The problem at this site on the ADF-H domain-containing protein from Dinophyceae is how to cover an exposed helix on which greasy valine and methionine side chains sit right beside lysines. Burying hydrocarbon is generally favorable, but stripping water from the charges next door has a cost.

The target sequence is: MAVSGVKVDDTCLEAYTEIKMGKKLRFVLFKIEDKTNIVVERKEEKTDGSTGWDAFVEAVPDAEPRYALIEVDYKTEDGRDQSKLTFVFWSPDDGPVKEKMLYASTKDTIKKKFTGIMKEVQANDKGDLEYKNILELMLRK

The starting design, a helical minibinder of 85 residues, is: GLVDQIIAKVEEVLSVIKEPYPDPERIYNLMMQAFSLAELAKVSKKAVKRLHKYGLKLIDKKASKEEKIEAAKKAIELMKEVKNN

Here is the predicted structure of the unmutated complex.
């Protein structure tokens, strides 16, 4: 249970296992429902020939926080295919502060459940979500 | 007044941060109360946005004790400026 008292719904762990092991999901979006539980809001499958990043950016609300898991597929500079399961904390600057506090205080509770996370990203505006910036983070060791 | 109450809440947060084992739930609750008081006091949007950033730093587990102390001090300074204007 987080400092805020928010619990992680069992479906969040199921979704984590699905994206981690199943290789079919591009991203999972999570929200805090009724200030009491983190729940799965949306699952998005991979589309051939697409990073899926635009769909992810469209899926996050402009002014509400969210957590997300996204499988980032990319090529290394030497041409190898790589993927990194990435945790995104979307905490928009224009969001209501009490929601931002709730999400910030709950973040580690949900993140602890996701033991295979390779990268974590906190984003506070849409500029933080530019794909070129995410790709740069993926190529960094 | 209401701004004095906000200052008192953040001063209590500063005191909690300085304890050997700061209670993060107490910091969270005090800052949530400070934000509610700022709404009641109709603190300007610019000042409220700054207070919010300090509050988020205060509950950030990646922030050091020193960073949290600095954020609390700056939040107090901000509210004193609000009171005097």
């Amino acid at each position: 249970m987080a400092v805020s008292g928010v619990k992680v719904d069992d479906t969040c762990l199921e979704a984590y296992t699905e994206i981690k092991m199943g290789k079919k999901l591009r991203f999972v979006l999570f929200k805090i429902e009724d200030k009491t539980n983190i729940v799965v809001e949306r699952k998005e499958e991979k589309t051939d020939g697409s990073t899926g990043w635009d769909a992810f950016v469209e899926a996050v609300p402009d002014a509400e926080p969210r957590y997300a898991l996204i499988e980032v597929d990319y090529k290394t500079e030497d041409g190898r295919d790589q993927s990194k399961l990435t945790f995104v904390f979307w905490s928009p600057d224009d969001g209501p502060v009490k929601e931002k506090m709730l999400y910030a205080s709950t973040k580690d509770t949900i993140k602890k459940k996701f033991t295979g996370i390779m990268k974590e990203v906190q984003a506070n505006d849409k500029g933080d979500l530019e794909y070129k910036n995410i790709l740069e983070l993926m190529l960094r060791k | 007044g209401l701004v004095d109450q906000i200052i008192a809440k953040v001063e209590e947060v500063l005191s909690v941060i300085k304890e050997p084992y700061p209670d993060p739930e107490r910091i969270y609750n005090l800052m949530m109360q400070a934000f509610s008081l700022a709404e009641l006091a109709k603190v300007s949007k610019k000042a409220v946005k700054r207070l919010h950033k300090y509050g988020l730093k205060l509950i950030d587990k990646k922030a050091s004790k020193e960073e949290k102390i600095e954020a609390a001090k700056k939040a107090i300074e901000l509210m004193k400026e609000v009171k005097n204007n």

All structures and binding outcomes here are computed, not measured, and may be mistaken.

At the start, the binder's helix 2 lays Tyr28, Met32 and Phe35 around target Met101. Tyr28 also reaches target Val3, Ser4 and Ser105, and binder Ser36 hydrogen-bonds to target Lys98. From helix 3, His52 meets target Val97, while Leu56 and Ile59 lean on Met101.

The first mutant changes glutamate 39 to leucine, lysine 49 to tyrosine and leucine 56 to isoleucine, and its engagement with the target likely fades. Of the original residues, only Leu56 makes substantial contact, with target Lys100 and Met101. The mutant cannot be placed reliably, and no single change can be blamed.

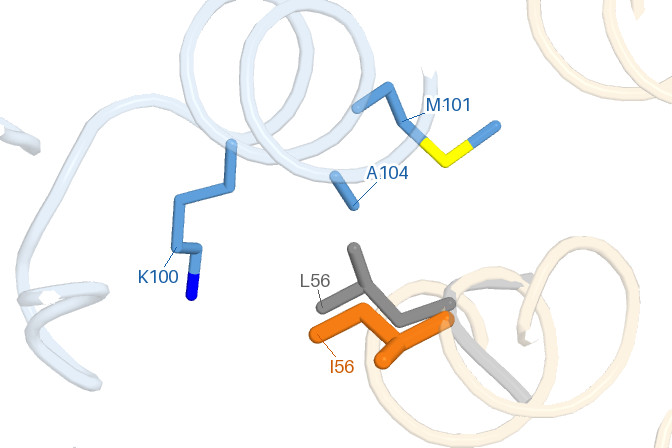
Leucine 56 to isoleucine, overlaid on the earlier pose, with the old side chain gray, the new one orange and target Lys100, Met101 and Ala104 blue. In every panel, a dashed line is a polar contact in that particular model; some don't hold up in repeat predictions, and the text doesn't count them.

Against the running best, glutamate 25 to aspartate likely loses on binding. Glu25 rests on target Val3, and aspartate keeps the charge with one methylene less. It may fall short of the valine, though there is no dependable pose to check.

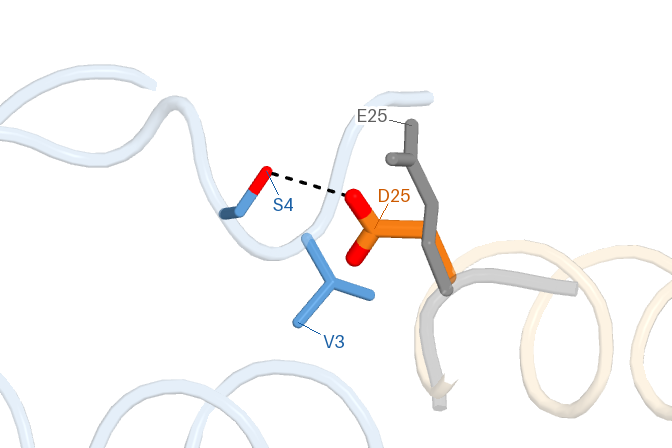
Glutamate 25 to aspartate, beside target Val3 and Ser4.

If you change glycine 55 to tryptophan, predicted binding stays about put. Glycine only grazes target Met101, whereas the indole packs against it, and binder Val48 and His52 gain contacts too. However, binder Leu56 and Ile59 come off Met101, so gains and losses plausibly cancel. Glycine stays.

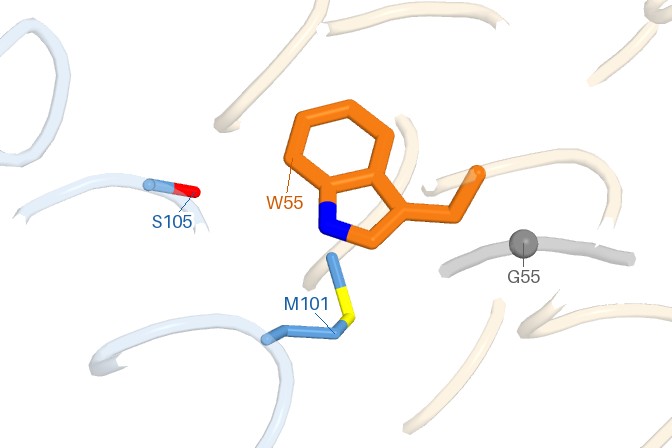
Glycine 55 to tryptophan, with target Met101 and Ser105.

Changing lysine 49 to proline, leucine 56 to glutamine and isoleucine 59 to leucine places the next mutant below the running best in predicted binding. No clear pose emerges. Proline may disturb helix 3, and glutamine puts a polar amide where leucine covered target Met101, but these effects cannot be separated.

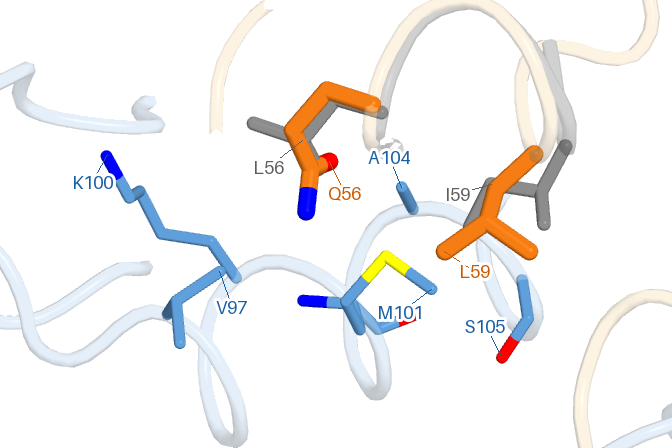
Leucine 56 to glutamine and isoleucine 59 to leucine, overlaid on the earlier pose near target Lys100, Met101 and Ala104.

In the isoleucine 59 to alanine mutant, predicted recognition of the target is poorer than in the running best. The complex is uncertain, but alanine is probably too short to replace isoleucine against target Met101.

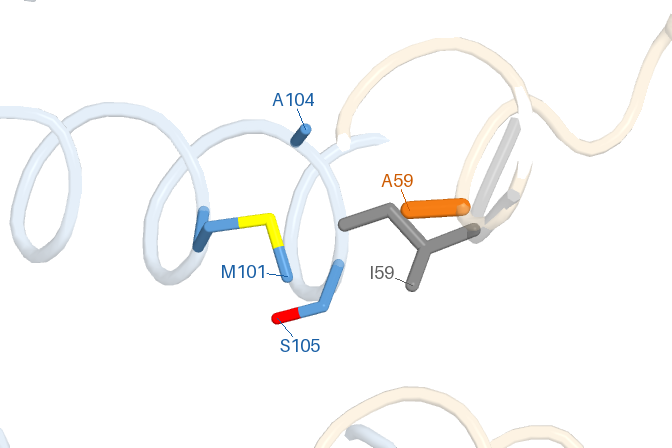
Isoleucine 59 to alanine, overlaid on the earlier pose beside target Met101, Ala104 and Ser105.

With tyrosine 28 to glycine, leucine 56 to alanine and isoleucine 59 to methionine, engagement likely weakens. All three original side chains touch target Met101, and the tyrosine also spans to the target's N-terminal loop. Losing so much packing surface could explain why the mutant finds no settled position.

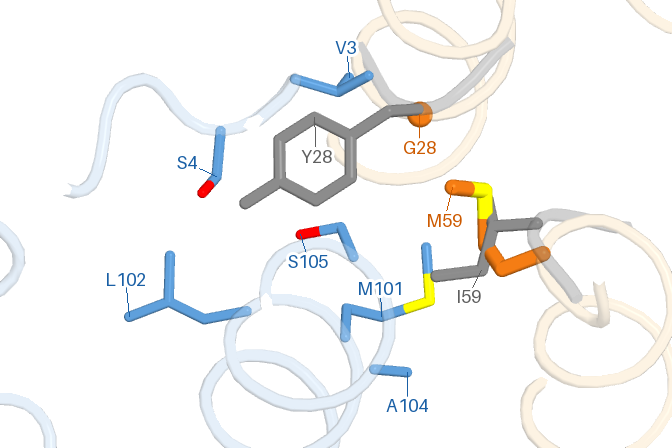
Tyrosine 28 to glycine and isoleucine 59 to methionine, overlaid on the earlier pose with target Val3, Ser4, Met101 and Ser105.

Against the running best, the combination of glutamate 25 to threonine, phenylalanine 35 to glutamate and serine 36 to isoleucine likely loses. It puts a charge where the ring covered target Val97 and Met101, and removes the hydroxyl that bonded to target Lys98. Either could hurt, although no trustworthy pose shows it.

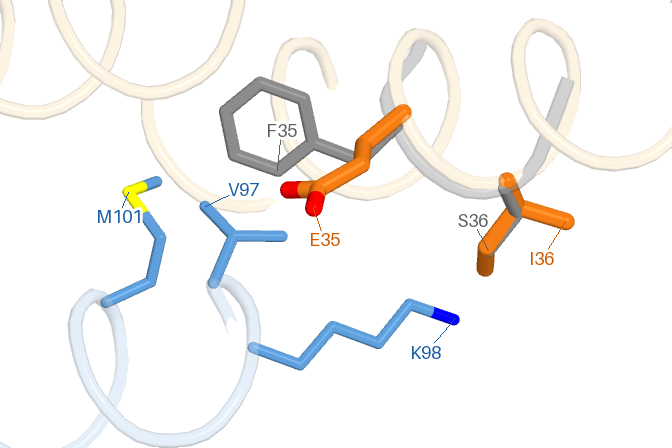
Phenylalanine 35 to glutamate and serine 36 to isoleucine, overlaid on the earlier pose by target Val97, Lys98 and Met101.

If you change phenylalanine 35 to tryptophan, binding is expected to go down. The larger ring may not fit where phenylalanine meets target Val97 and Met101, but the mutant's placement is too uncertain to confirm a clash.

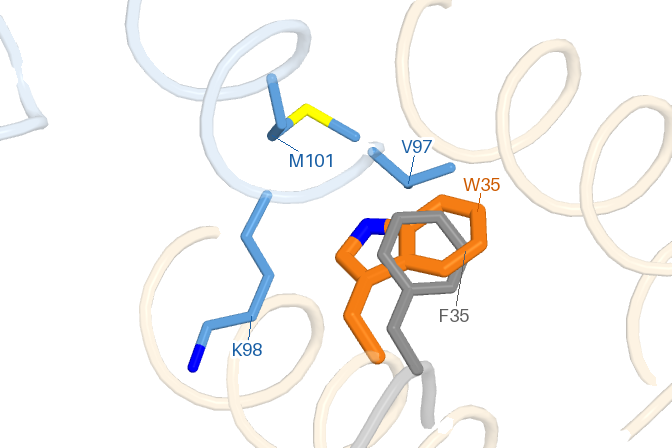
Phenylalanine 35 to tryptophan, with target Val97, Lys98 and Met101.

The prediction for serine 36 to aspartate places it far above the running best. The hydrogen bond to target Lys98 becomes a salt bridge, with packing against the lysine as well. A short carboxylate seems well suited to compensate this positive charge at the rim of the greasy patch. Other contacts adjust: binder Val48 reaches target Val97 and binder His52 adds target Lys100 and Met101, while binder Tyr28 leaves Met101 and Leu56 leaves Lys100. This mutant becomes the running best.

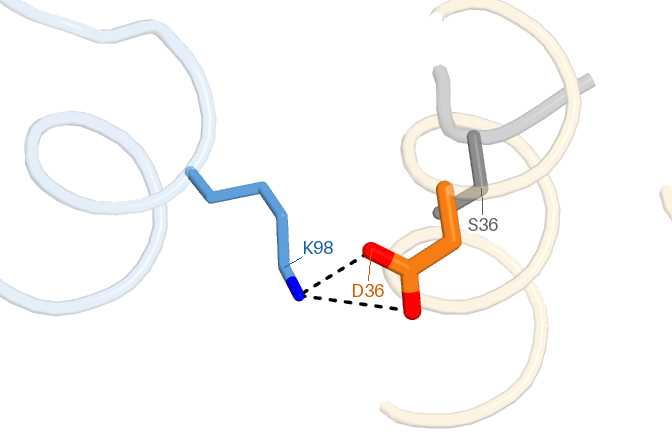
Serine 36 to aspartate, beside target Lys98.

With aspartate 36 to glutamine, isoleucine 59 to serine and lysine 61 to tyrosine, predicted recognition is far poorer than in the running best. The Lys98 salt bridge disappears and the binder shifts, pulling its Tyr28 off target Val3 and Ser4. Ser59 still touches target Met101, and Tyr61 lies against target Phe89, Ala104 and Lys107, hydrogen-bonding to the Ala104 backbone. Those new contacts apparently cannot repay the losses.

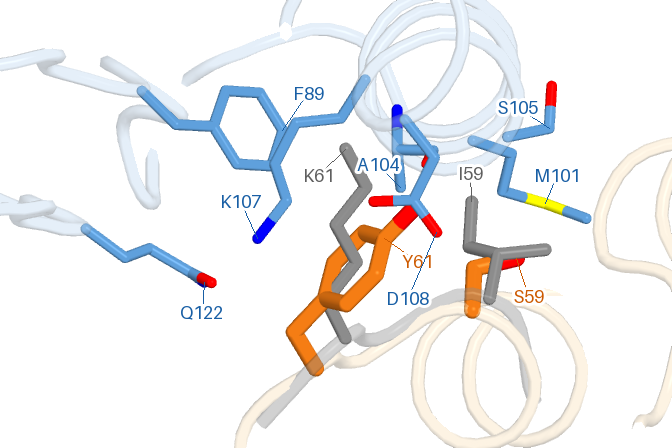
Lysine 61 to tyrosine and isoleucine 59 to serine, with the old binder overlaid on the new pose near target Phe89, Met101, Ala104 and Lys107.

With leucine 56 to isoleucine alone, engagement likely remains steady. Both isomers pack against target Met101, which suggests that branching matters little here. The running best keeps leucine.

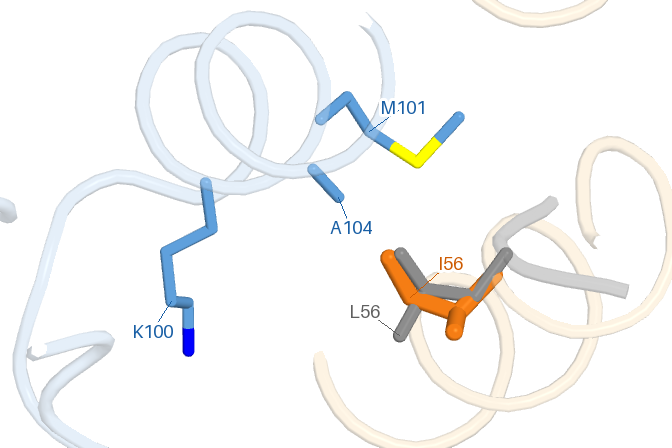
Leucine 56 to isoleucine, with target Lys100, Met101 and Ala104.

Against the running best, a mutant with glutamate 25 to leucine, tyrosine 28 to isoleucine and methionine 32 to aspartate likely loses by a wide margin. It has no convincing pose. The ring that covered target Val3, Ser4 and Ser105 is gone, and a carboxylate replaces the methionine lying on target Lys98 and Met101. Being near a lysine may not be enough for an acid that also faces nonpolar surface.

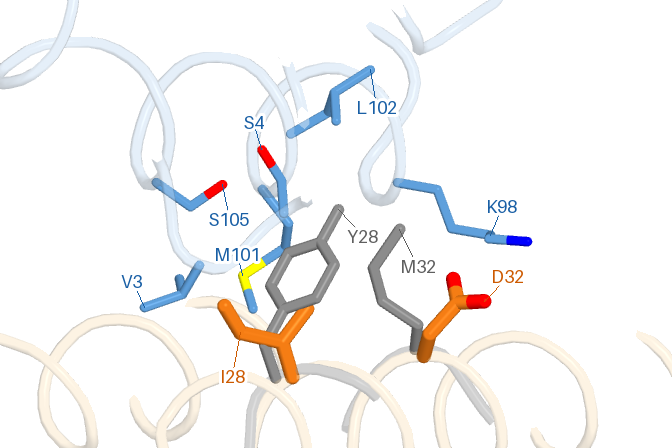
Tyrosine 28 to isoleucine and methionine 32 to aspartate, overlaid on the earlier pose with target Val3, Ser4, Lys98 and Met101.

If you change leucine 56 to valine, predicted binding holds roughly level. The side chain trades target Met101 for Ala104, and binder Lys62 comes near the like charge of target Lys111. Position 56 again looks tolerant of similar hydrophobic residues, and leucine is retained.

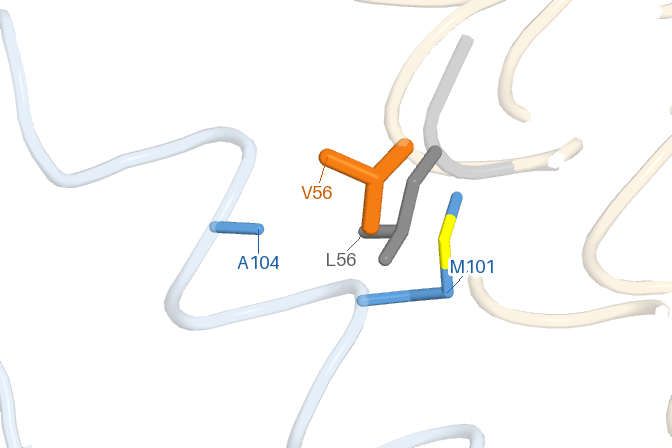
Leucine 56 to valine, with target Met101 and Ala104.

Modelling methionine 32 to isoleucine, phenylalanine 35 to leucine and methionine 79 to leucine places the mutant far below the running best. Ile32 keeps target Met101 but loses Lys98, Leu35 touches the same residues as phenylalanine did, and position 79 makes no lasting contact either way. Binder Tyr28 swaps target Val3 for Met101, and binder His52 gains a hydrogen bond to the backbone of target Val97. These modest differences do not readily explain so large a drop.

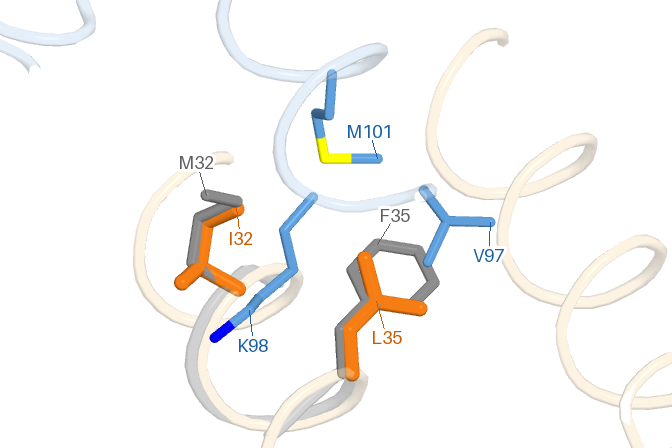
Phenylalanine 35 to leucine and methionine 32 to isoleucine, with target Val97, Lys98 and Met101.

In the mutant with glutamate 25 to glutamine, histidine 52 to phenylalanine and glycine 55 to alanine, predicted recognition improves over the running best. Phe52 covers target Val97, Lys100 and Met101 as histidine did, but with a less polar ring. Ala55 sets a methyl on Met101 and should favor the helix more than glycine, while binder Tyr28 regains Met101. Position 25 only brushes target Val3, before and after. Better burial of the methionine is a reasonable reading, though no change is tested alone. All three join Asp36 in the running best.

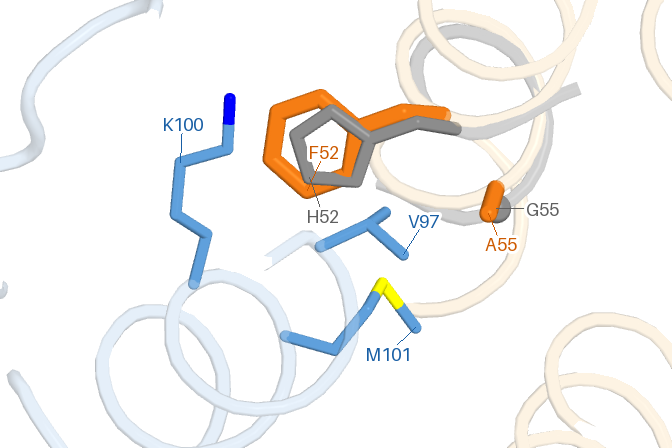
Histidine 52 to phenylalanine and glycine 55 to alanine, with target Val97, Lys100 and Met101.

With valine 48 to threonine, lysine 49 to glutamate and lysine 61 to serine, engagement likely stays much the same. Thr48 still meets target Val97, and Ser61 skims target Asp108. Salt bridges form from Glu49 to target Lys100 and from binder Lys45 to target Asp94, but perhaps only repay the cost of shedding water. These changes are not carried forward.

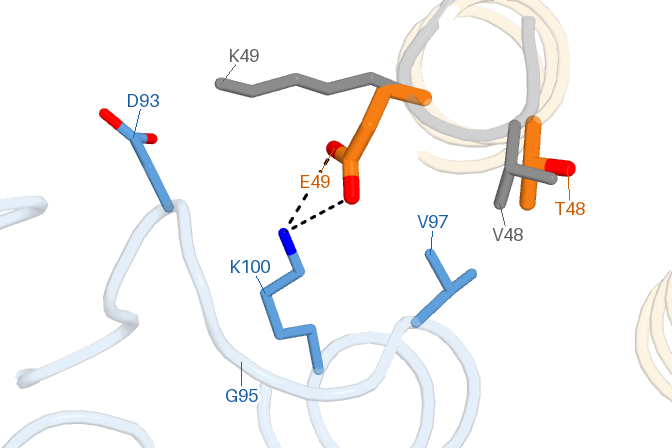
Lysine 49 to glutamate and valine 48 to threonine, with target Asp93, Gly95, Val97 and Lys100.

Against the running best, tyrosine 28 to glycine with phenylalanine 52 to asparagine and leucine 56 to lysine likely loses heavily on binding. Two rings that flank target Met101 vanish, and a positive charge arrives near a lysine-rich helix. Any of these could contribute, and no reliable complex is obtained.

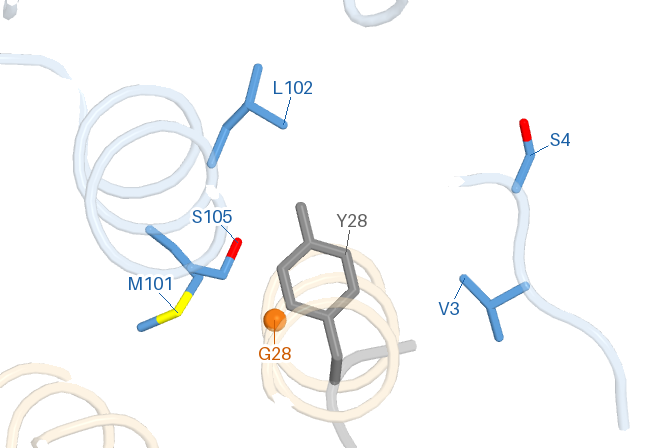
Tyrosine 28 to glycine, with target Val3, Ser4, Met101 and Ser105.

The best design overall carries glutamate 25 to glutamine, serine 36 to aspartate, histidine 52 to phenylalanine and glycine 55 to alanine. It is predicted to bind far better than the start, with a confidently modelled interface.

Its sequence is: GLVDQIIAKVEEVLSVIKEPYPDPQRIYNLMMQAFDLAELAKVSKKAVKRLFKYALKLIDKKASKEEKIEAAKKAIELMKEVKNN

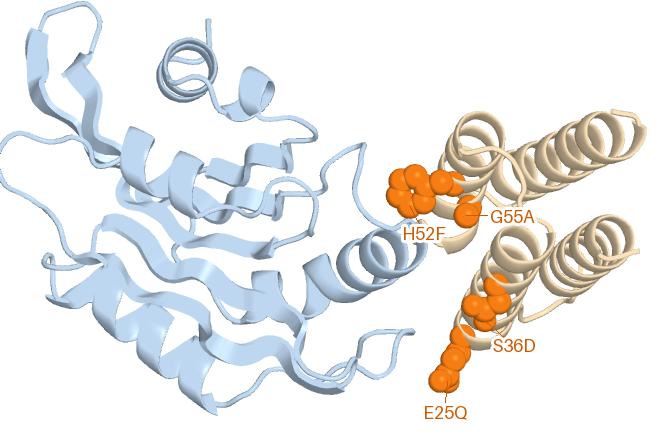
The final complex, with the target pale blue, the binder pale orange and side chains that differ from the start as orange spheres.

For this target, the predictions favor a close-fitting nonpolar cover over its Val97 and Met101, with an aspartate at binder position 36 pairing with its Lys98. That aspartate is the only change that brings a predicted gain by itself, and the mutant with extra salt bridges elsewhere merely ties. On the binder's helix 2, keep Tyr28 spanning the target's loop and helix, with flexible Met32 and aromatic Phe35 over target Lys98 and Met101. On helix 3, the favored set is Val48 on target Val97 and a nonpolar ring at 52, a small alanine at 55 and a full-sized isoleucine at 59 around Met101. Once Asp36 is present, position 56 accepts leucine, isoleucine or valine.

The predictions argue against enlarging binder Phe35 to tryptophan, trimming Ile59 to alanine or shortening Glu25 to aspartate. They also disfavor removing the Tyr28 ring or putting charges into the nonpolar cover, although that evidence comes only from mutants with several changes.